User: The target is a two-component system response regulator from an Acidobacteriota bacterium.

Target sequence: MKILVVDDDPAMLIVAALALEKIGGHEVLQAQDGAEAIQCAKEKRPDAILMDMVMPDLDGPDVLEKLRAHEETGQIPVIFHTAKNSPSDVRSMLALGAKGVIGKPFDPLMLPGEIARILQS

Starting minibinder: MKKAILILIRALIKVLDIPNPKFSKSSIEQYKELVNKFGPDNKELFELGEKVIKLMEIKRKDPEKFDEKEIKKIAKELKKILKKYEEEENN

Predicted structure:
């Protein structure tokens, strides 16, 4: 698959990209903010987006809303990747239209399998 | 396994190469998990991993505080270890 990973911390992008490429065999695209994520989604049409909830300009919910507003990106499944993963936080993210939630920190050996399970649900 | 150890080594090398990093609490915790889970089988790698974590913590507290010579030294040592594991992968 082609997976877009969005996080304003490049250290997180590095680990996620290595896990998805080396363990999952995926093509990984990276974005460091919400505007870059939206542009990349329009241009590259990823199969899925793994996106941080908390970013300085456009946060995860803002980016999700904007992706849903465009026909070309509106159907791309979005998985939030967040340290804020209480049961109430997860319910809120699913209510916004996220396909699922993955917590931080994550296990790089397990990340591709977690994404696959979420996408199949 | 070898894939997990290679991910750890590559992540440590790449994180040292980030220009003007602003490490989050989440990223430091992520790299601690990598080092603790995949590093203990190689003592030299584990010790280098802990040095990288300490550098990340220092840079988070004070982004102006860094030691370029130490960063380059750690990166060079990690690259030597990476070569050893890549050779073993071709067995």

Advisor: All structures and binding outcomes here are computed predictions, not laboratory measurements.

User: The first trial gives the binder Lys3Arg + Val15Asp + Lys22Ser + Ser24Val. What do the original residues touch?

Advisor: Lys3 rests on target Ile23 and Val15 on target Ala11, while Lys22 grazes target Asp9 and Ser24 hydrogen-bonds to it. The modelled interface deteriorates sharply, and the binder cannot be placed confidently. Lost polar pairing and charge at a hydrophobic contact are plausible causes. The starting design remains the reference, the best so far.

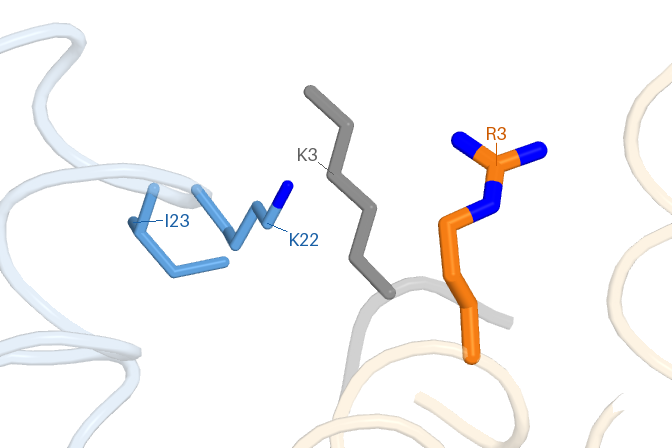
Lys3Arg, overlaid on the earlier pose near target Lys22 and Ile23, with the old side chain gray, the new orange and target residues blue. Dashes in these pictures mark polar contacts in a single prediction; some don't hold up in repeat predictions, and the text doesn't count them.

User: What about Lys14Val + Ser26Trp?

Advisor: Lys14 lies against target Ile14 and Leu18; Ser26 skims target Met12, Ala83 and Lys104. This is a much poorer predicted binder. Val14 keeps only target Ile14, Trp26 meets target Ala83, and packing loosens elsewhere, perhaps because the bulky indole shifts the binder.

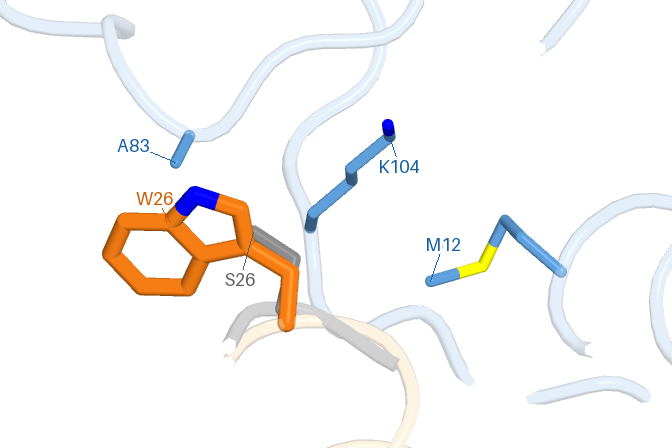
Ser26Trp with target Met12, Ala83 and Lys104.

User: And Ala11Ile + Phe23Asn + Gln30Tyr + Tyr31Val?

Advisor: Binder Ala11 grazes target Ile14, Val15 and Leu18. Phe23 and Tyr31 pack against target Ala11, Tyr31 also bonding to its backbone, and Gln30 hydrogen-bonds to target Phe106's backbone. The modelled interface deteriorates. Tyr30 retains that bond and Ile11 adds packing, but Asn23 and Val31 lose contact, so removing two aromatic rings probably hurts.

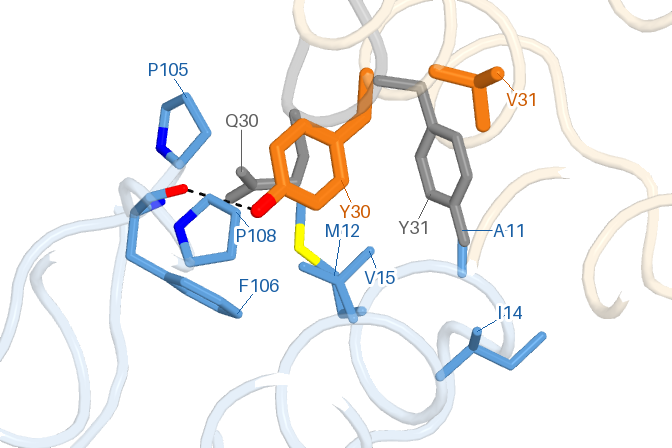
Gln30Tyr + Tyr31Val with target Ala11, Met12, Val15 and Phe106.

User: How does Tyr31Trp + Phe38Tyr fare?

Advisor: In the second helix, Tyr31 covers target Ala11 and Val15, and Phe38 covers target Pro108 and Leu109. The result is a poorer predicted binder. Tyr38 gains a hydrogen bond to target Asp107, but Trp31 loses the one to target Ala11's backbone, which may matter more.

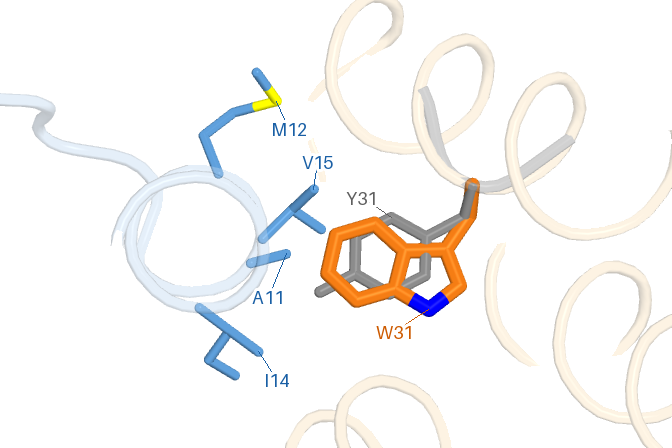
Tyr31Trp with target Ala11, Met12, Ile14 and Val15.

User: What happens with Glu33Phe + Phe38Tyr?

Advisor: Glu33 touches target Pro105, and Phe38 target Pro108 and Leu109. The modelled interface improves, making this the reference. Phe33 spreads across target Pro105, Phe106 and Asp107, while Tyr38 hydrogen-bonds to that aspartate. A ring likely suits this proline-rich loop better than an acid near another acid.

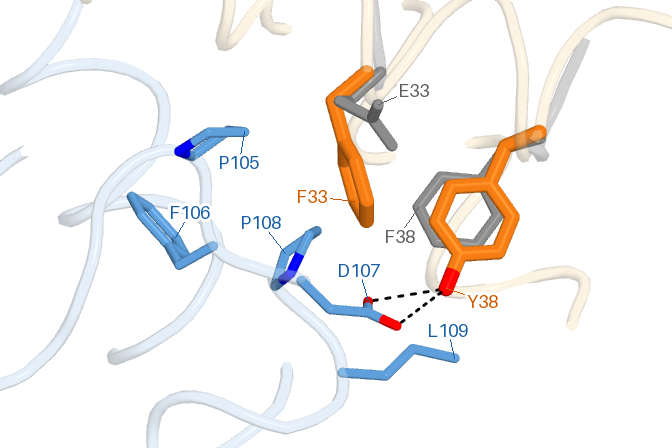
Glu33Phe + Phe38Tyr with the target loop from Pro105 to Leu109.

User: What does Ile7Val + Lys14Glu do?

Advisor: In the first helix, Ile7 contacts target Leu18, Lys22, Ile23 and Pro108, and Lys14 contacts target Ile14 and Leu18. The modelled interface holds about steady, so the reference stays. Val7 gives up target Lys22 and Glu14 target Leu18, contacts that appear dispensable.

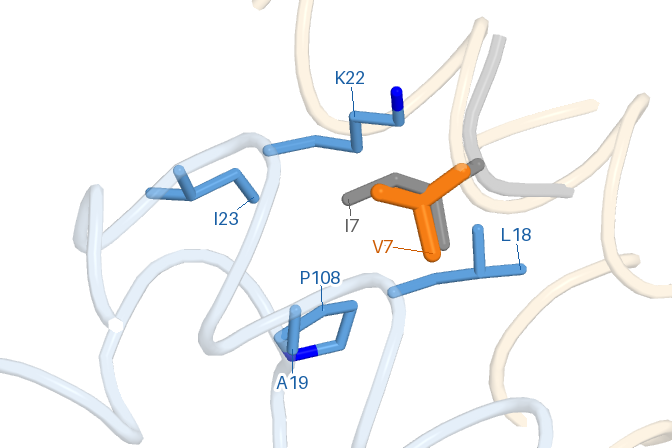
Ile7Val with target Leu18, Lys22, Ile23 and Pro108.

User: And Lys3Thr + Lys14Ser?

Advisor: Lys3 leans on target Ile23, Lys14 on target Ile14 and Leu18. This is a comparable predicted binder and is not kept. Both shorter residues still reach their isoleucines, suggesting neither lysine's charge is needed.

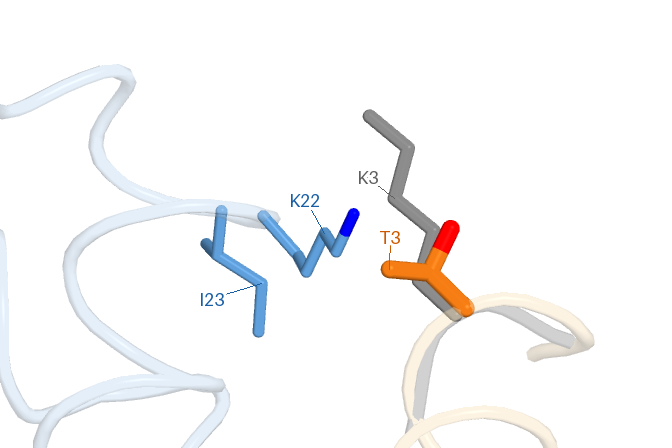
Lys3Thr with target Lys22 and Ile23.

User: Next is Lys3Ala + Ala4Gly + Ile5Pro + Lys14Gln.

Advisor: The lysines sit as before, Ala4 touches target Leu109, and Ile5 has no lasting partner. The variant is a better predicted binder and becomes the reference. Yet Ala3 and Gly4 only brush the target, Pro5 stays clear, and Gln14 holds just target Ile14. Contacts do not explain the gain.

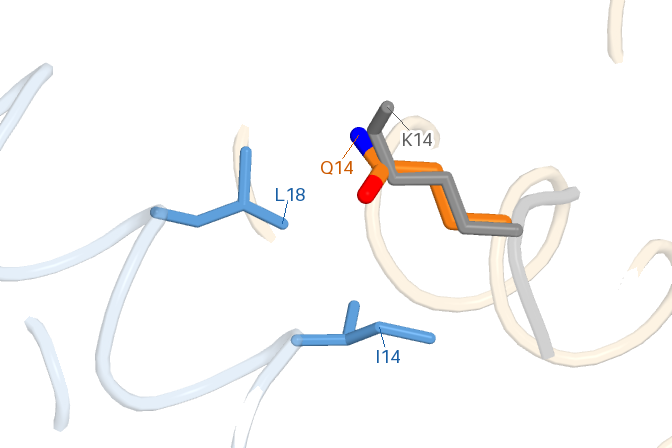
Lys14Gln with target Ile14 and Leu18.

User: What about Met1Ser + Asp17Glu?

Advisor: Neither original residue steadily contacts the target. The modelled interface improves, and both mutations join the reference. The replacements make no steady contact either; glutamate's greater helix preference might help, but that is conjecture.

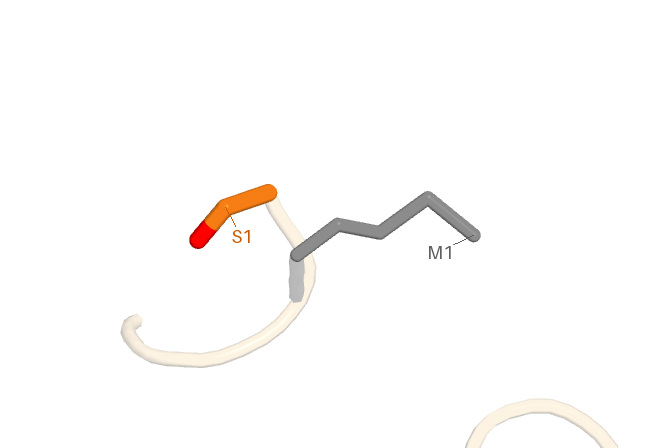
Met1Ser, with no target residue close enough to show.

User: How about Ala11Met + Gln14Asn + Phe23Met + Ser27Val?

Advisor: Binder Ala11 grazes the target helix, Gln14 touches target Ile14, Phe23 covers target Ala11, and Ser27 hydrogen-bonds to target Asp9. The modelled interface deteriorates greatly. Met23 bonds to that aspartate through its backbone, but leaves target Ala11, and Val27 merely presses against the acid. Losing the hydroxyl may contribute, as may crowding from Met11.

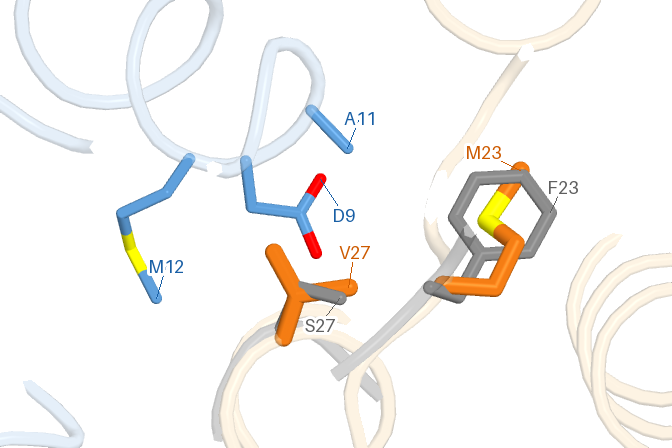
Phe23Met + Ser27Val with target Asp9, Ala11 and Met12.

User: And Ala3Glu + Gln14Lys?

Advisor: Ala3 skims target Ile23 and Leu109, and Gln14 meets target Ile14. The modelled interface is essentially unchanged, as is the reference. Glu3 packs against target Ile23 and Lys14 regains target Leu18, so extra reach here seems to add little.

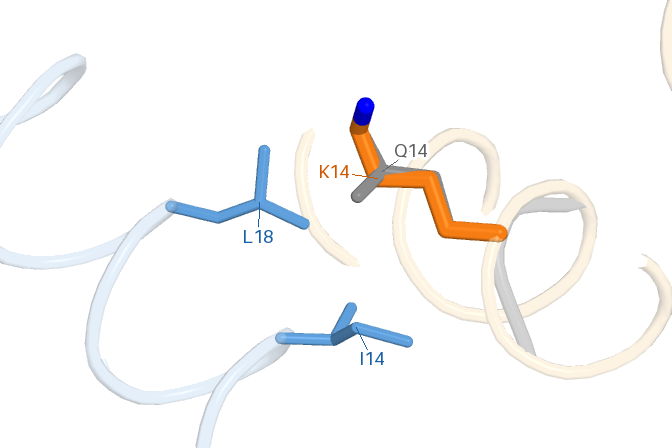
Gln14Lys with target Ile14 and Leu18.

User: What does Glu29Ile + Phe33Tyr do?

Advisor: Glu29 hardly reaches target Pro105, while Phe33 spans target Pro105 to Asp107. The result is a similar predicted binder, and is not adopted. Ile29 settles on that proline and Tyr33 preserves the ring's contacts, suggesting either aromatic serves.

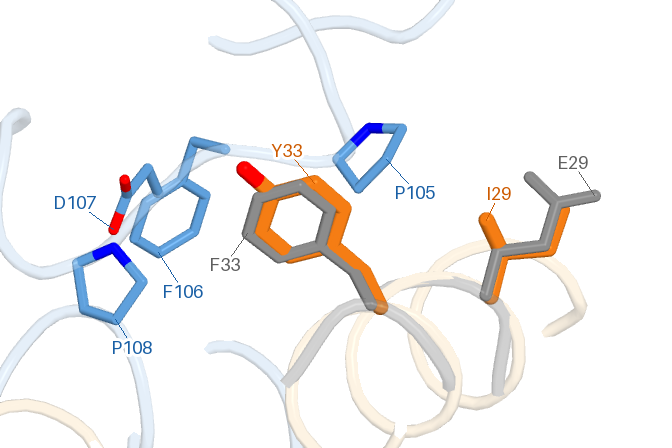
Glu29Ile + Phe33Tyr with target Pro105, Phe106, Asp107 and Pro108.

User: Now Ala11Met + Gln14Arg + Gln30Ser + Leu34His?

Advisor: Binder Ala11 and Gln14 face target Ile14. Gln30 bridges target Met12, Val15, Pro105 and Phe106, and Leu34 packs against target Val15 and Pro108. This makes a far poorer predicted binder. Ser30 retains only target Met12; His34 takes over the bond to target Phe106's backbone but leaves target Val15. Phe33 also loses contacts, so central packing probably suffers.

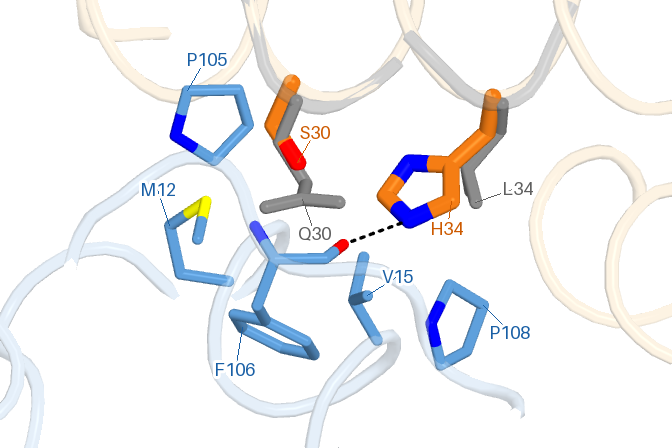
Gln30Ser + Leu34His with target Met12, Val15, Phe106 and Pro108.

User: What about Ser26Tyr + Tyr38Phe?

Advisor: Ser26 lightly touches target Met12, Ala83 and Lys104, and Tyr38 hydrogen-bonds to target Asp107. The modelled interface stays about level, and the reference stands. Tyr26 reaches target Ala83; Phe38 loses the bond but still covers target Pro108 and Leu109. Unless the effects cancel, that bond is optional and position 26 tolerates some bulk.

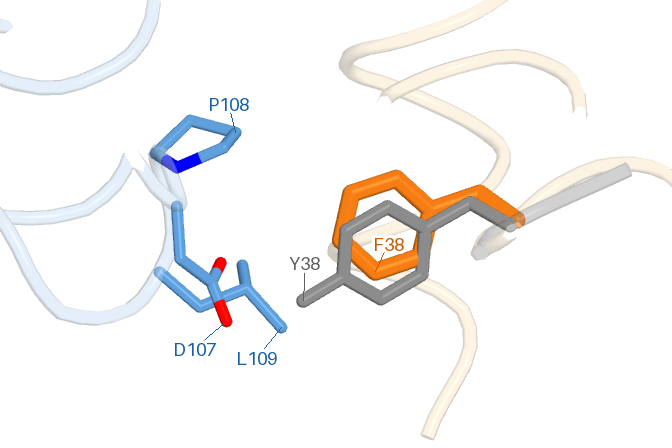
Tyr38Phe with target Asp107, Pro108 and Leu109.

User: And Arg10Met + Ala11Gln?

Advisor: Arg10 packs against target Leu18, near the similarly charged target Lys22, and binder Ala11 grazes target Ile14, Val15 and Leu18. The modelled interface deteriorates. Met10 removes the like-charge pairing but leaves the leucine, while Gln11 contacts all three residues and bonds to target Val15's backbone. Possibly glutamine crowds a tight spot.

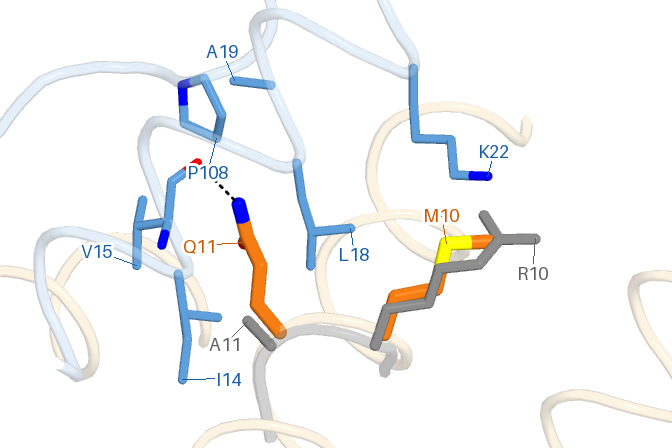
Arg10Met + Ala11Gln with target Ile14, Val15, Leu18 and Lys22.

User: How does Gln14Leu + Glu29Leu fare?

Advisor: Gln14 touches target Ile14, and Glu29 just brushes target Pro105. The variant is neither a better nor a poorer predicted binder, and is not retained. Leu14 adds target Leu18, while Leu29 remains marginal. Both positions seem too peripheral to reward hydrophobicity.

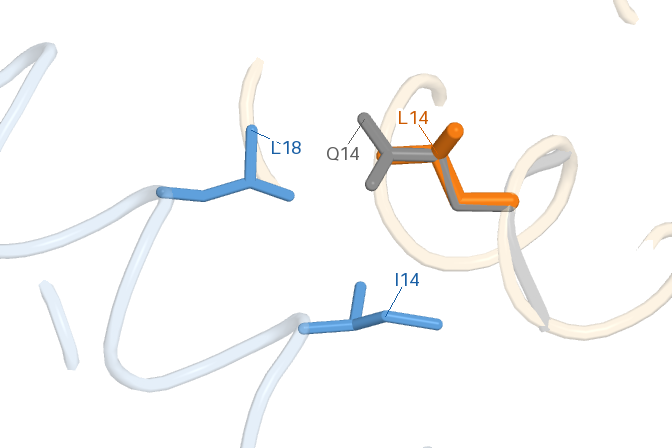
Gln14Leu with target Ile14 and Leu18.

User: What about Glu29Asp + Tyr31Lys?

Advisor: Glu29 skims target Pro105; Tyr31 covers target Ala11 and Val15 and hydrogen-bonds to the alanine's backbone. The modelled interface deteriorates severely. The binder adopts a different pose, with neither replacement in steady contact. Since position 29 tolerates other mutations, losing tyrosine is the likelier cause.

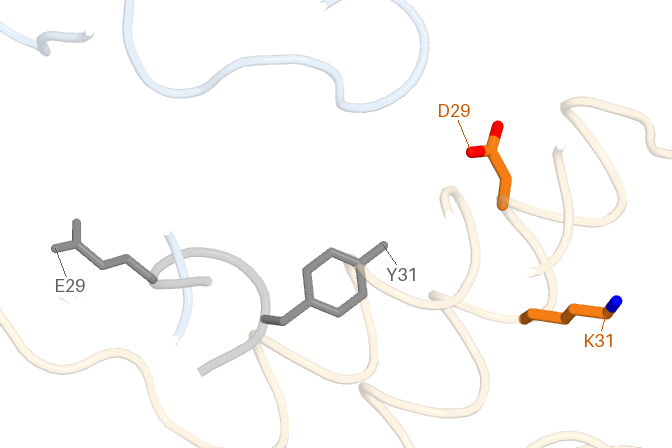
Glu29Asp + Tyr31Lys, with the old binder overlaid on the new pose and no target residue close enough to show.

User: And Ala11Leu + Gln30Asn?

Advisor: Binder Ala11 grazes target Ile14, Val15 and Leu18, while Gln30 links target Met12 and Val15 with Pro105 and Phe106. A much poorer predicted binder results. Asn30 keeps the backbone hydrogen bond, but both it and Leu34 lose target Val15. Leu11 packs against the target helix and may wedge the surfaces apart.

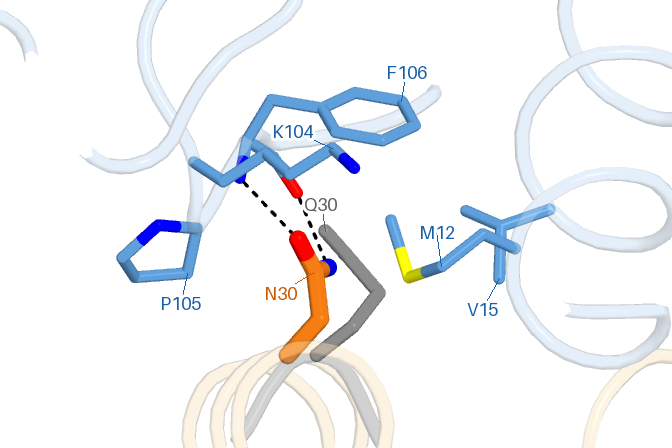
Gln30Asn with target Met12, Val15, Pro105 and Phe106.

User: What happens with Ala11Lys + Leu34Glu?

Advisor: Binder Ala11 and Leu34 both border target Val15, and Leu34 also touches target Pro108. The modelled interface deteriorates drastically, leaving no reliable placement. Burying charges against this hydrophobic patch is probably costly.

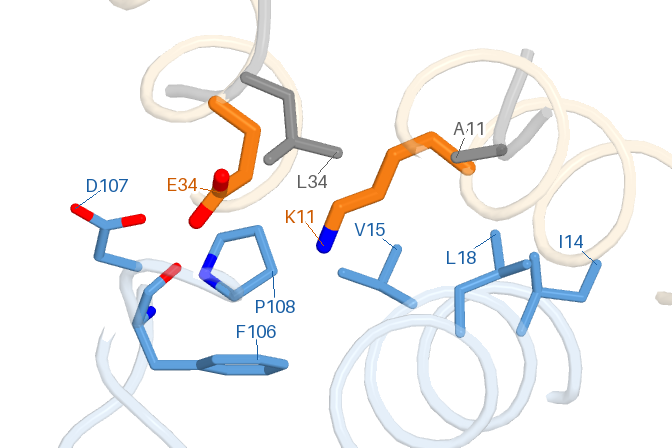
Ala11Lys + Leu34Glu, overlaid on the earlier pose near target Val15, Leu18 and Pro108.

User: Which design is best overall?

Advisor: The reference carrying Met1Ser + Lys3Ala + Ala4Gly + Ile5Pro + Lys14Gln + Asp17Glu + Glu33Phe + Phe38Tyr. It is a far better predicted binder than the start, with a confidently modelled interface.

Final sequence: SKAGPLILIRALIQVLEIPNPKFSKSSIEQYKFLVNKYGPDNKELFELGEKVIKLMEIKRKDPEKFDEKEIKKIAKELKKILKKYEEEENN

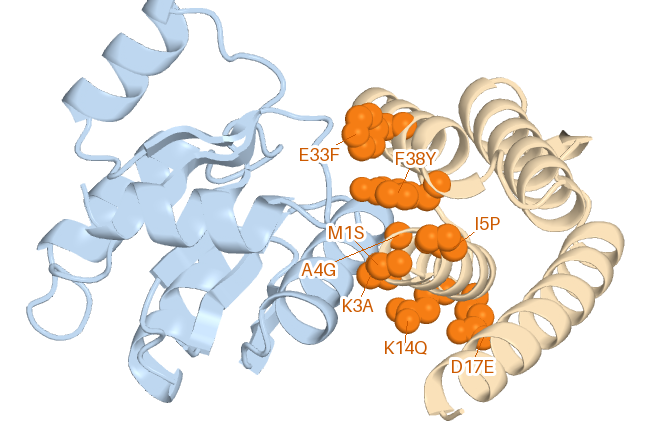
The final complex, with the target pale blue, the binder pale orange and mutated side chains as orange spheres.

User: What does this target want from a binder?

Advisor: The predictions favor hydrophobic coverage of the target helix from Ala11 to Ile23 and the loop from Pro105 to Leu109. The binder supplies Ile7 or valine, Val15, Ile18, Phe23 and Leu34, plus phenylalanine or tyrosine at 33 and 38.

They also favor retaining the polar anchors: binder Ser24 and Ser27 to target Asp9, Gln30 to target Phe106's backbone, Tyr31 to target Ala11's backbone, and Lys37 in a salt bridge with target Asp107. Binder positions 3, 14 and 29 appear permissive.

Every variant that enlarges binder Ala11 or replaces Gln30 or Tyr31 is a poorer predicted binder, although mutations always come in groups, so individual blame is inferred. The predictions favor keeping those three, and avoiding charge at binder positions 15 and 34 or valine in place of the serines facing target Asp9.